# Designing a nanobody against a CENP-V/GFA domain

The target is a CENP-V/GFA domain-containing protein from Pseudomonadota, possibly just one domain of it.

Target sequence: MSDIYQGSCLCTAVRYELQTAPKAVSHCHCSQCRKGHGALFATYGSVPRGALRILEGADYLTEYPSSESVLRAFCARCGSSLFWSRSQGEFADWISVALATLDTPFTPQKHKHIHLDSAVHGYPHT

Starting nanobody: QVQLQESGGGLVQAGGSLRLSCAASGNTSNILSTGWYRQAPGKEREFVASIQRRGPAKYADSVKGRFTISRDNAKNTVYLQMNSLKPEDTAVYYCAVRRLNTTRGYIVEDYWGQGTQVTVSS

The two are predicted to dock like this:
């Protein structure tokens, strides 16, 4: 009950709730994450699908199949990237949330960068 | 529940055309995508085409340029226009819907039609 996190898209038409803290927090530098977010990397945390509740705006959610089993959900009204999931396989019961869309403060205990071999060179982040 | 009814199959000569229809009824809210799959005798079911609610159509490489998926939201119907048909397109064609069920979290449910036979003679 005390582990409820709320988030939303840019235009606030889609509003969601996480009923557990996101896990497996990662900063993904792969080209799909960079292109999909228009950013140097994307930060995700994962919850079981049953813990992600859509409070409003489900009819604005659209999925883009970025690979054979990967689906990227976004708001069709404003374009905000919200969720990442697999349609099959070991982690199909989980869904990843773009943590930058959280409105509730969340500080992960553990996080890591992945796919650094695809990271953009030359940007000062040091 | 979503019920799906395919129609438009049949026998056609190679090089010909058919248009399949998939009519959806029941609870048609929050449909994320509708797709077509096919299964030839002795083979596994394979993806043919899909169309997202507000996104792009996607096609298997074997049908690109020959098949076109489209939708009529007023009729809750998705179409597959199949042109330049080949004998290897012979299969039972199934319509499938992915629907977001928000009652139990972010749960996606799959619904399937009964299939319609397409036979392409050489």
């Amino acid at each position: 009950m005390s582990d409820i996190y709320q988030g939303s898209c840019l235009c606030t038409a889609v509003r969601y709730e996480l009923q557990t803290a996101p896990k497996a927090v990662s900063h993904c530098h792969c080209s799909q994450c960079r292109k999909g977010h228009g950013a140097l990397f994307a930060t995700y945390g994962s919850v079981p699908r049953g813990a992600l509740r859509i409070l409003e705006g489900a009819d604005y959610l659209t999925e883009y199949p970025s690979s054979e089993s990967v689906l990227r959900a976004f708001c069709a009204r404003c374009g905000s990237s919200l969720f990442w999931s697999r349609s099959q396989g070991e982690f199909a019961d989980w869904i990843s949330v773009a943590l930058a869309t959280l409105d509730t403060p969340f500080t992960p205990q553990k996080h890591k960068h992945i796919h650094l071999d695809s990271a953009v060179h030359g940007y000062p982040h040091t | 529940q979503v019920q799906l009814q395919e129609s438009g199959g049949g026998l056609v000569q190679a090089g010909g055309s058919l248009r399949l229809s998939c009519a959806a009824s029941g609870n048609t809210s929050n449909i994320l995508s509708t797709g077509w799959y096919r299964q030839a005798p002795g083979k596994e079911r394979e993806f043919v085409a899909s169309i997202q609610r507000r996104g792009p159509a996607k096609y298997a490489d074997s049908v690109k340029g020959r098949f076109t998926i489209s939708r009529d939201n007023a009729k809750n119907t998705v179409y597959l226009q199949m042109n330049s048909l080949k004998p290897e397109d012979t299969a039972v064609y199934y319509c499938a819907v992915r629907r977001l069920n928000t009652t139990r979290g972010y749960i996606v449910e799959d619904y399937w039609g009964q299939g319609t036979q397409v036979t392409v003679s050489s």

The site consists mainly of strands, flanked by helical segments at target Arg49–Gly50 and Ala58–Tyr60. Numbering is sequential along each chain, with no antibody scheme, and all mutations are in the binder. Structures and binding effects are model predictions, so experiments might show otherwise.

## Trial 1

Q: Binder Arg54, in CDR2, rests against target Ala76. What does R54E do?

A: It is predicted to be strongly deleterious, and the starting design remains the running best. No reliable binding mode emerges, perhaps because target Asp59 nearby repels the new negative charge.

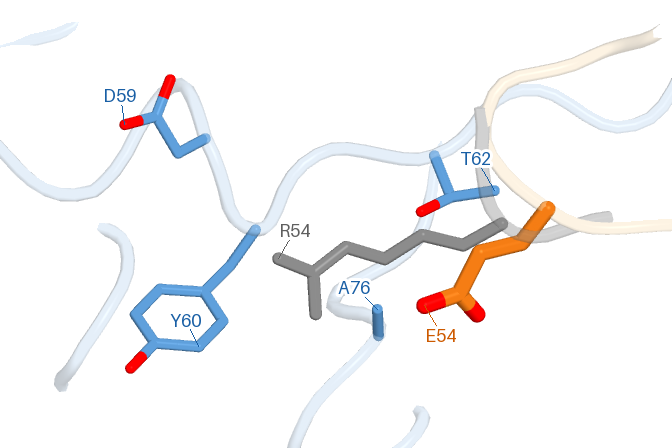
R54E near target Asp59, Thr62 and Ala76, with the old side chain gray, the new one orange and target residues blue. Throughout, dashed lines are the polar contacts of just the one model drawn; a bond that most other predictions lack is treated as absent in the text.

## Trial 2

Q: How does R54V, replacing the same arginine beside target Ala76, compare?

A: The mutation is predicted to be beneficial and joins the running best. Valine meets target Phe74, while binder Arg53 gains packing on target Leu61 and Thr62, and binder Lys58 on target Pro65. A compact nonpolar side chain may let CDR2 settle closer.

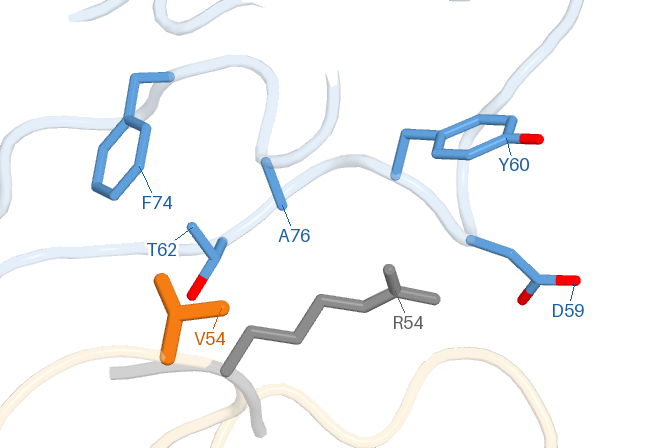
R54V with target Thr62, Phe74 and Ala76.

## Trial 3

Q: Binder Val54 lies against target Phe74. What follows from V54L?

A: A deleterious effect is predicted, so valine stays. Leucine touches target Ala76 instead of Phe74, suggesting that shape matters as well as hydrophobicity.

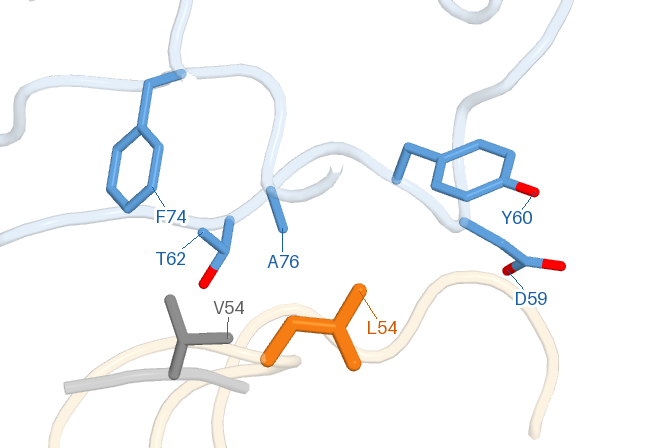
V54L with target Thr62, Phe74 and Ala76.

## Trial 4

Q: What if V54H puts a polar ring in place of the valine touching target Phe74?

A: This is predicted to be deleterious and is dropped. Histidine shifts to target Ala76, and binder Arg53 loses its hydrogen bond to target Leu61 and its packing on Leu61 and Thr62. In this setting, the ring seems to unsettle its neighbor.

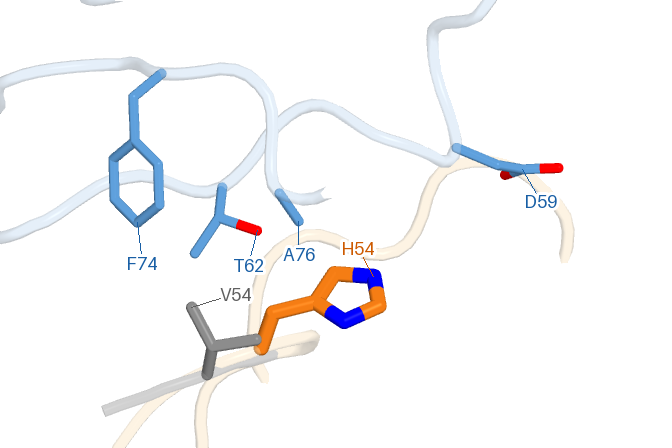
V54H with target Thr62, Phe74 and Ala76.

## Trial 5

Q: Binder Val54 contacts target Phe74. In CDR3, Arg104 grazes target Gly50, and Gly105 brushes target Arg49, Gly50, Leu52 and Arg53. How does V54L/R104H/G105P fare?

A: The combination is predicted to be strongly deleterious and is discarded. The model cannot place it with confidence. Leucine was already unfavorable alone, and proline may distort CDR3, but their shares are unknown.

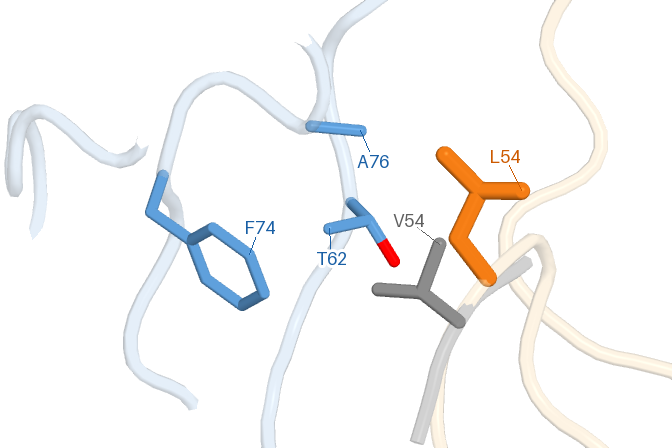
V54L overlaid on the earlier design's pose, with target Thr62, Phe74 and Ala76.

## Trial 6

Q: Binder Asn30, in CDR1, only skims target Ala58 and Asp59. What is the effect of N30S?

A: It is predicted to be neutral, and asparagine stays. Serine hydrogen-bonds to target Asp59 through backbone and side chain, but binder Arg53 loses its Asp59 salt bridge and its packing on target Leu61. Gains and losses may cancel.

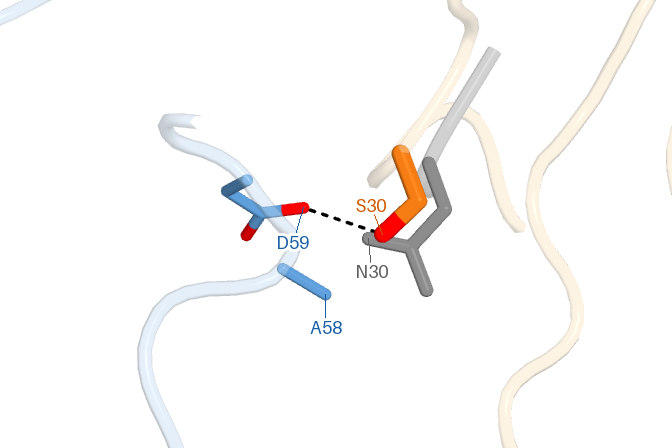
N30S beside target Ala58 and Asp59.

## Trial 7

Q: What does the bulkier N30Y do at this light contact with target Ala58 and Asp59?

A: The prediction is neutral, leaving the running best unchanged. Tyrosine lies against both residues, but binder Arg53 loses the same contacts as with serine, and binder Thr102 leaves target Ile54. Added contact here seems to come at a cost elsewhere.

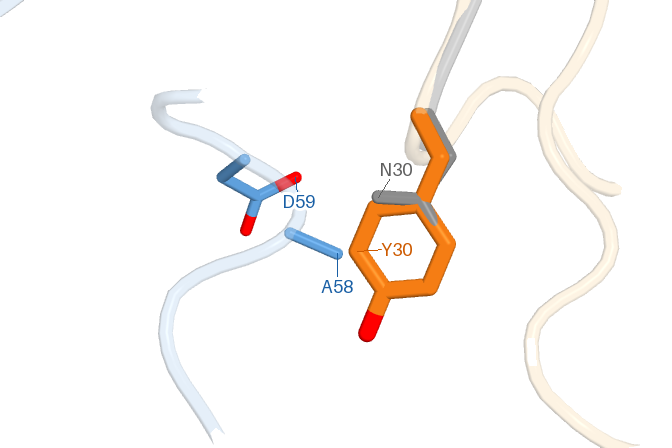
N30Y beside target Ala58 and Asp59.

## Trial 8

Q: Binder Lys58, in CDR2, leans on target Pro65, while Asp110, in CDR3, has no lasting target contact. What comes of K58I/D110Q?

A: Predicted to be beneficial, the pair enters the running best. Isoleucine keeps the Pro65 contact and Gln110 stays clear of the target, though binder Arg53 loses its salt bridge to target Asp59 and its packing on Leu61. A nonpolar side chain plausibly suits the proline ring, but neither mutation is tested alone.

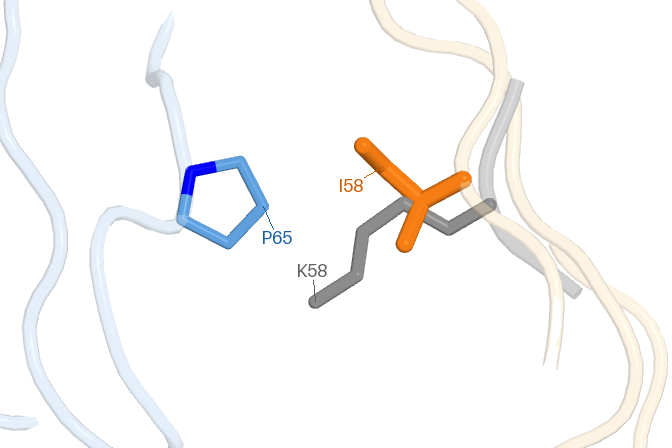
K58I with target Pro65.

## Trial 9

Q: Binder Asn30 now touches target Ala58 and hydrogen-bonds through its backbone to Asp59. Val54 contacts target Thr62, Phe74 and Ala76, while Pro56, in CDR2, has no stable partner. What does N30G/V54H/P56L do?

A: It is predicted to be beneficial, and all three mutations carry forward. Gly30 makes no persistent contact, His54 hydrogen-bonds to target Thr62 and packs against Thr62 and Phe74, and Leu56 reaches target Tyr64. Binder Arg53 adds a hydrogen bond to target Ala58's backbone, and binder Arg98 meets target Leu71.

Histidine was unfavorable in trial 4, so its value probably depends on its surroundings. Removing proline might let CDR2 adjust, though no single mutation can be credited.

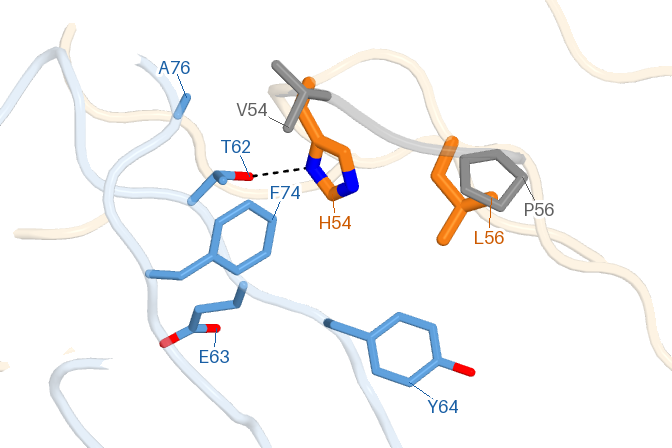
V54H and P56L with target Thr62, Tyr64 and Phe74.

## Trial 10

Q: Binder His54 engages target Thr62 and Phe74, and Arg98, in CDR3, forms a salt bridge with target Glu63 and touches Leu71. Binder Tyr106, also in CDR3, pairs its backbone with target Arg49 and Leu52, nestles against Leu52, Ile54, Phe83 and Ile95, and hydrogen-bonds to Glu63. How does H54R/R98N/Y106I compare?

A: A strongly deleterious effect is predicted, and the running best stands. The binding mode becomes uncertain. Asparagine cannot form the salt bridge and isoleucine lacks tyrosine's ring and hydroxyl, so several losses may compound.

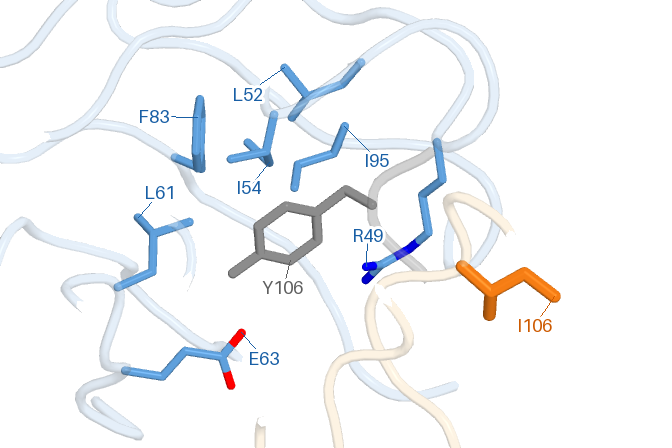
Y106I overlaid on the earlier design's pose, with target Leu52, Ile54, Glu63, Phe83 and Ile95.

## Trial 11

Q: Binder Leu32, in CDR1, sits against target Glu63. What happens with L32W?

A: Tryptophan is predicted to be strongly deleterious, so leucine stays. The ring hydrogen-bonds to target Leu61's backbone and contacts Leu61, Thr62 and Glu63. However, binder Tyr106 loses its bond to Glu63, binder Gln52 leaves target Pro65, and binder His54 trades target Phe74 for Ala76. The added bulk probably displaces more valuable interactions.

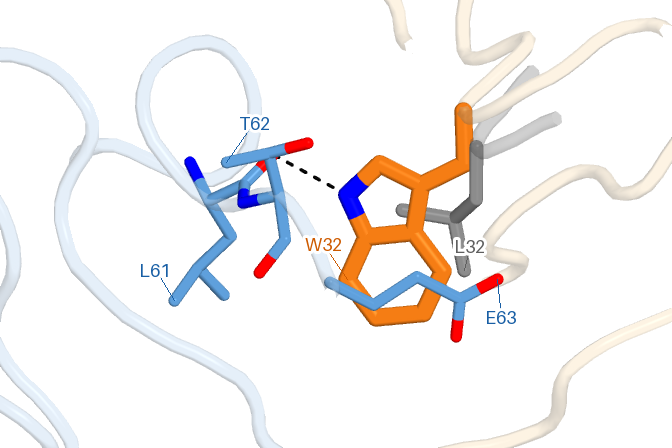
L32W with target Leu61, Thr62 and Glu63.

## Trial 12

Q: Binder Leu32 and Tyr106 both contact target Glu63, and Tyr106 also occupies the hydrophobic patch around target Phe83. What does L32M/Y106I do?

A: The pair is predicted to be strongly deleterious and is set aside. No convincing complex is modelled. Losing tyrosine is a likely cause, as in trial 10, but methionine may contribute.

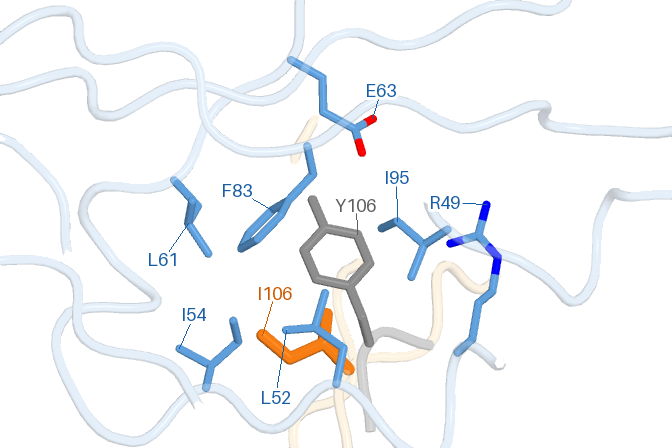
Y106I overlaid on the earlier design's pose, with target Leu52, Ile54, Glu63, Phe83 and Ile95.

## Trial 13

Q: Binder Leu32 touches target Glu63, and Ile107, in CDR3, grazes target Arg49. Binder Arg53 hydrogen-bonds to the backbone of target Ala58 and Leu61, lies along Asp59 and Thr62, and forms a salt bridge with Asp59. What follows from L32F/R53N/I107G?

A: The prediction is strongly deleterious, and none is kept. The nanobody's placement is unresolved. Asparagine lacks arginine's reach and charge, phenylalanine may crowd the site, and glycine may loosen CDR3.

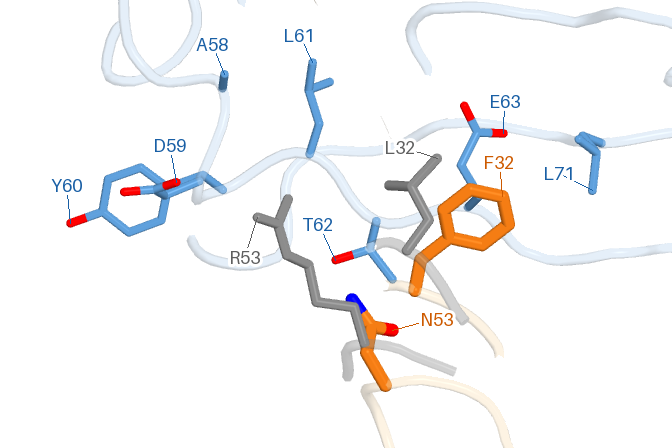
R53N and L32F with target Ala58, Asp59, Leu61, Thr62 and Glu63.

## Trial 14

Q: Binder Gly105 lightly touches target Arg49, Gly50, Leu52 and Arg53, and binder Ile107 brushes Arg49. How does G105D/I107V fare?

A: These mutations are predicted to be strongly deleterious together and are dropped. No dependable pose is found, which such light contacts do not explain. Glycine may allow a backbone shape that positions binder Tyr106, consistent with trial 5.

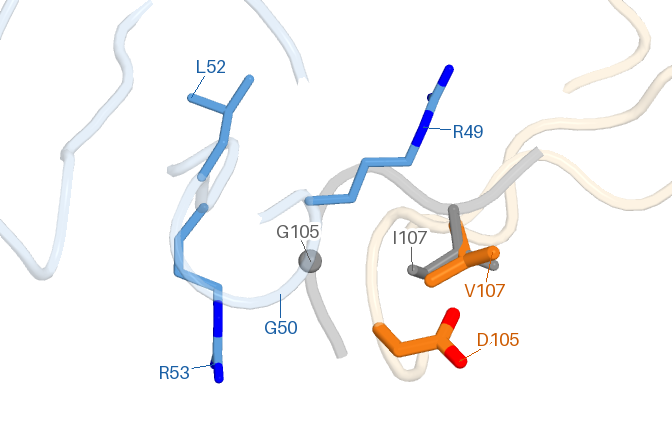
G105D and I107V overlaid on the earlier design's pose, with target Arg49, Gly50, Leu52 and Arg53.

## Trial 15

Q: Binder His54 hydrogen-bonds to target Thr62 and touches Phe74, while Gln110 has no regular partner. What does H54R/Q110D do?

A: Restoring these starting residues is predicted to be deleterious, so the running best holds. Arginine contacts target Thr62 and Ala76 and hydrogen-bonds to Ala76's backbone, while Asp110 stays unengaged. Losing Phe74 again accompanies a decline, although aspartate could act indirectly.

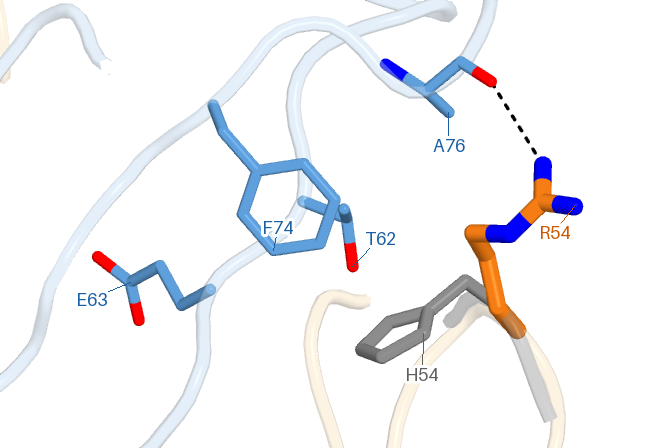
H54R with target Thr62, Phe74 and Ala76.

## Trial 16

Q: In CDR3, binder Leu100 skims target Leu61, Thr103 skims target Arg53, and Tyr106 spans the hydrophobic patch and target Glu63. What comes of L100T/T103I/Y106D?

A: The set is predicted to be strongly deleterious and is not kept. Its docking is uncertain. Aspartate would put a negative charge among nonpolar residues and near Glu63, a plausible cause that is not isolated here.

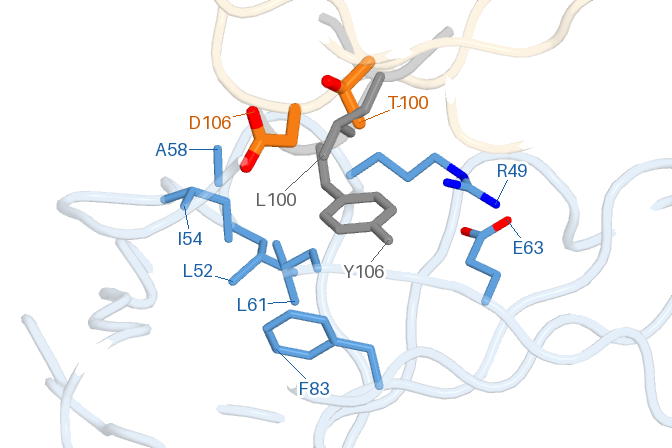
Y106D and L100T overlaid on the earlier design's pose, with target Leu52, Ile54, Leu61, Glu63 and Phe83.

## What this target wants

The overall best comes from trial 9 and carries N30G/R54H/P56L/K58I/D110Q. It is predicted to bind far better than the start, with a confidently modelled interface.

Final sequence: QVQLQESGGGLVQAGGSLRLSCAASGNTSGILSTGWYRQAPGKEREFVASIQRHGLAIYADSVKGRFTISRDNAKNTVYLQMNSLKPEDTAVYYCAVRRLNTTRGYIVEQYWGQGTQVTVSS

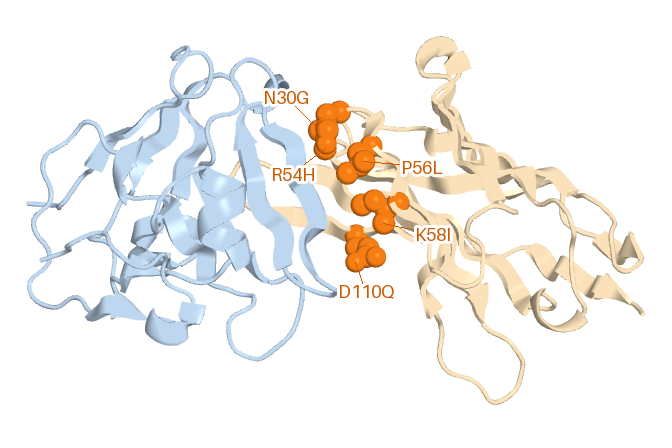
The final complex, with the target pale blue, the binder pale orange and side chains that differ from the start as orange spheres.

In CDR3, the predictions favor Tyr106, whose backbone pairs with the target while its ring covers target Leu52, Ile54, Phe83 and Ile95. Its hydroxyl and the positive charge of binder Arg98 both suit target Glu63. Binder Gly105 appears worth keeping too, though these three positions were only changed alongside others.

In CDR2, they favor a long, positive Arg53 facing target Ala58 through Thr62, and a residue at 54 that reaches target Phe74: valine, or histidine in the final context. Nonpolar Leu56 and Ile58 suit target Tyr64 and Pro65. In CDR1, position 30 is tolerant, while 32 favors leucine over the larger tryptophan.

The predictions argue against glutamate, leucine or arginine at binder position 54, against replacing Tyr106 or its neighboring glycine, and against adding bulk that disrupts the existing contacts with target Glu63 and Phe74.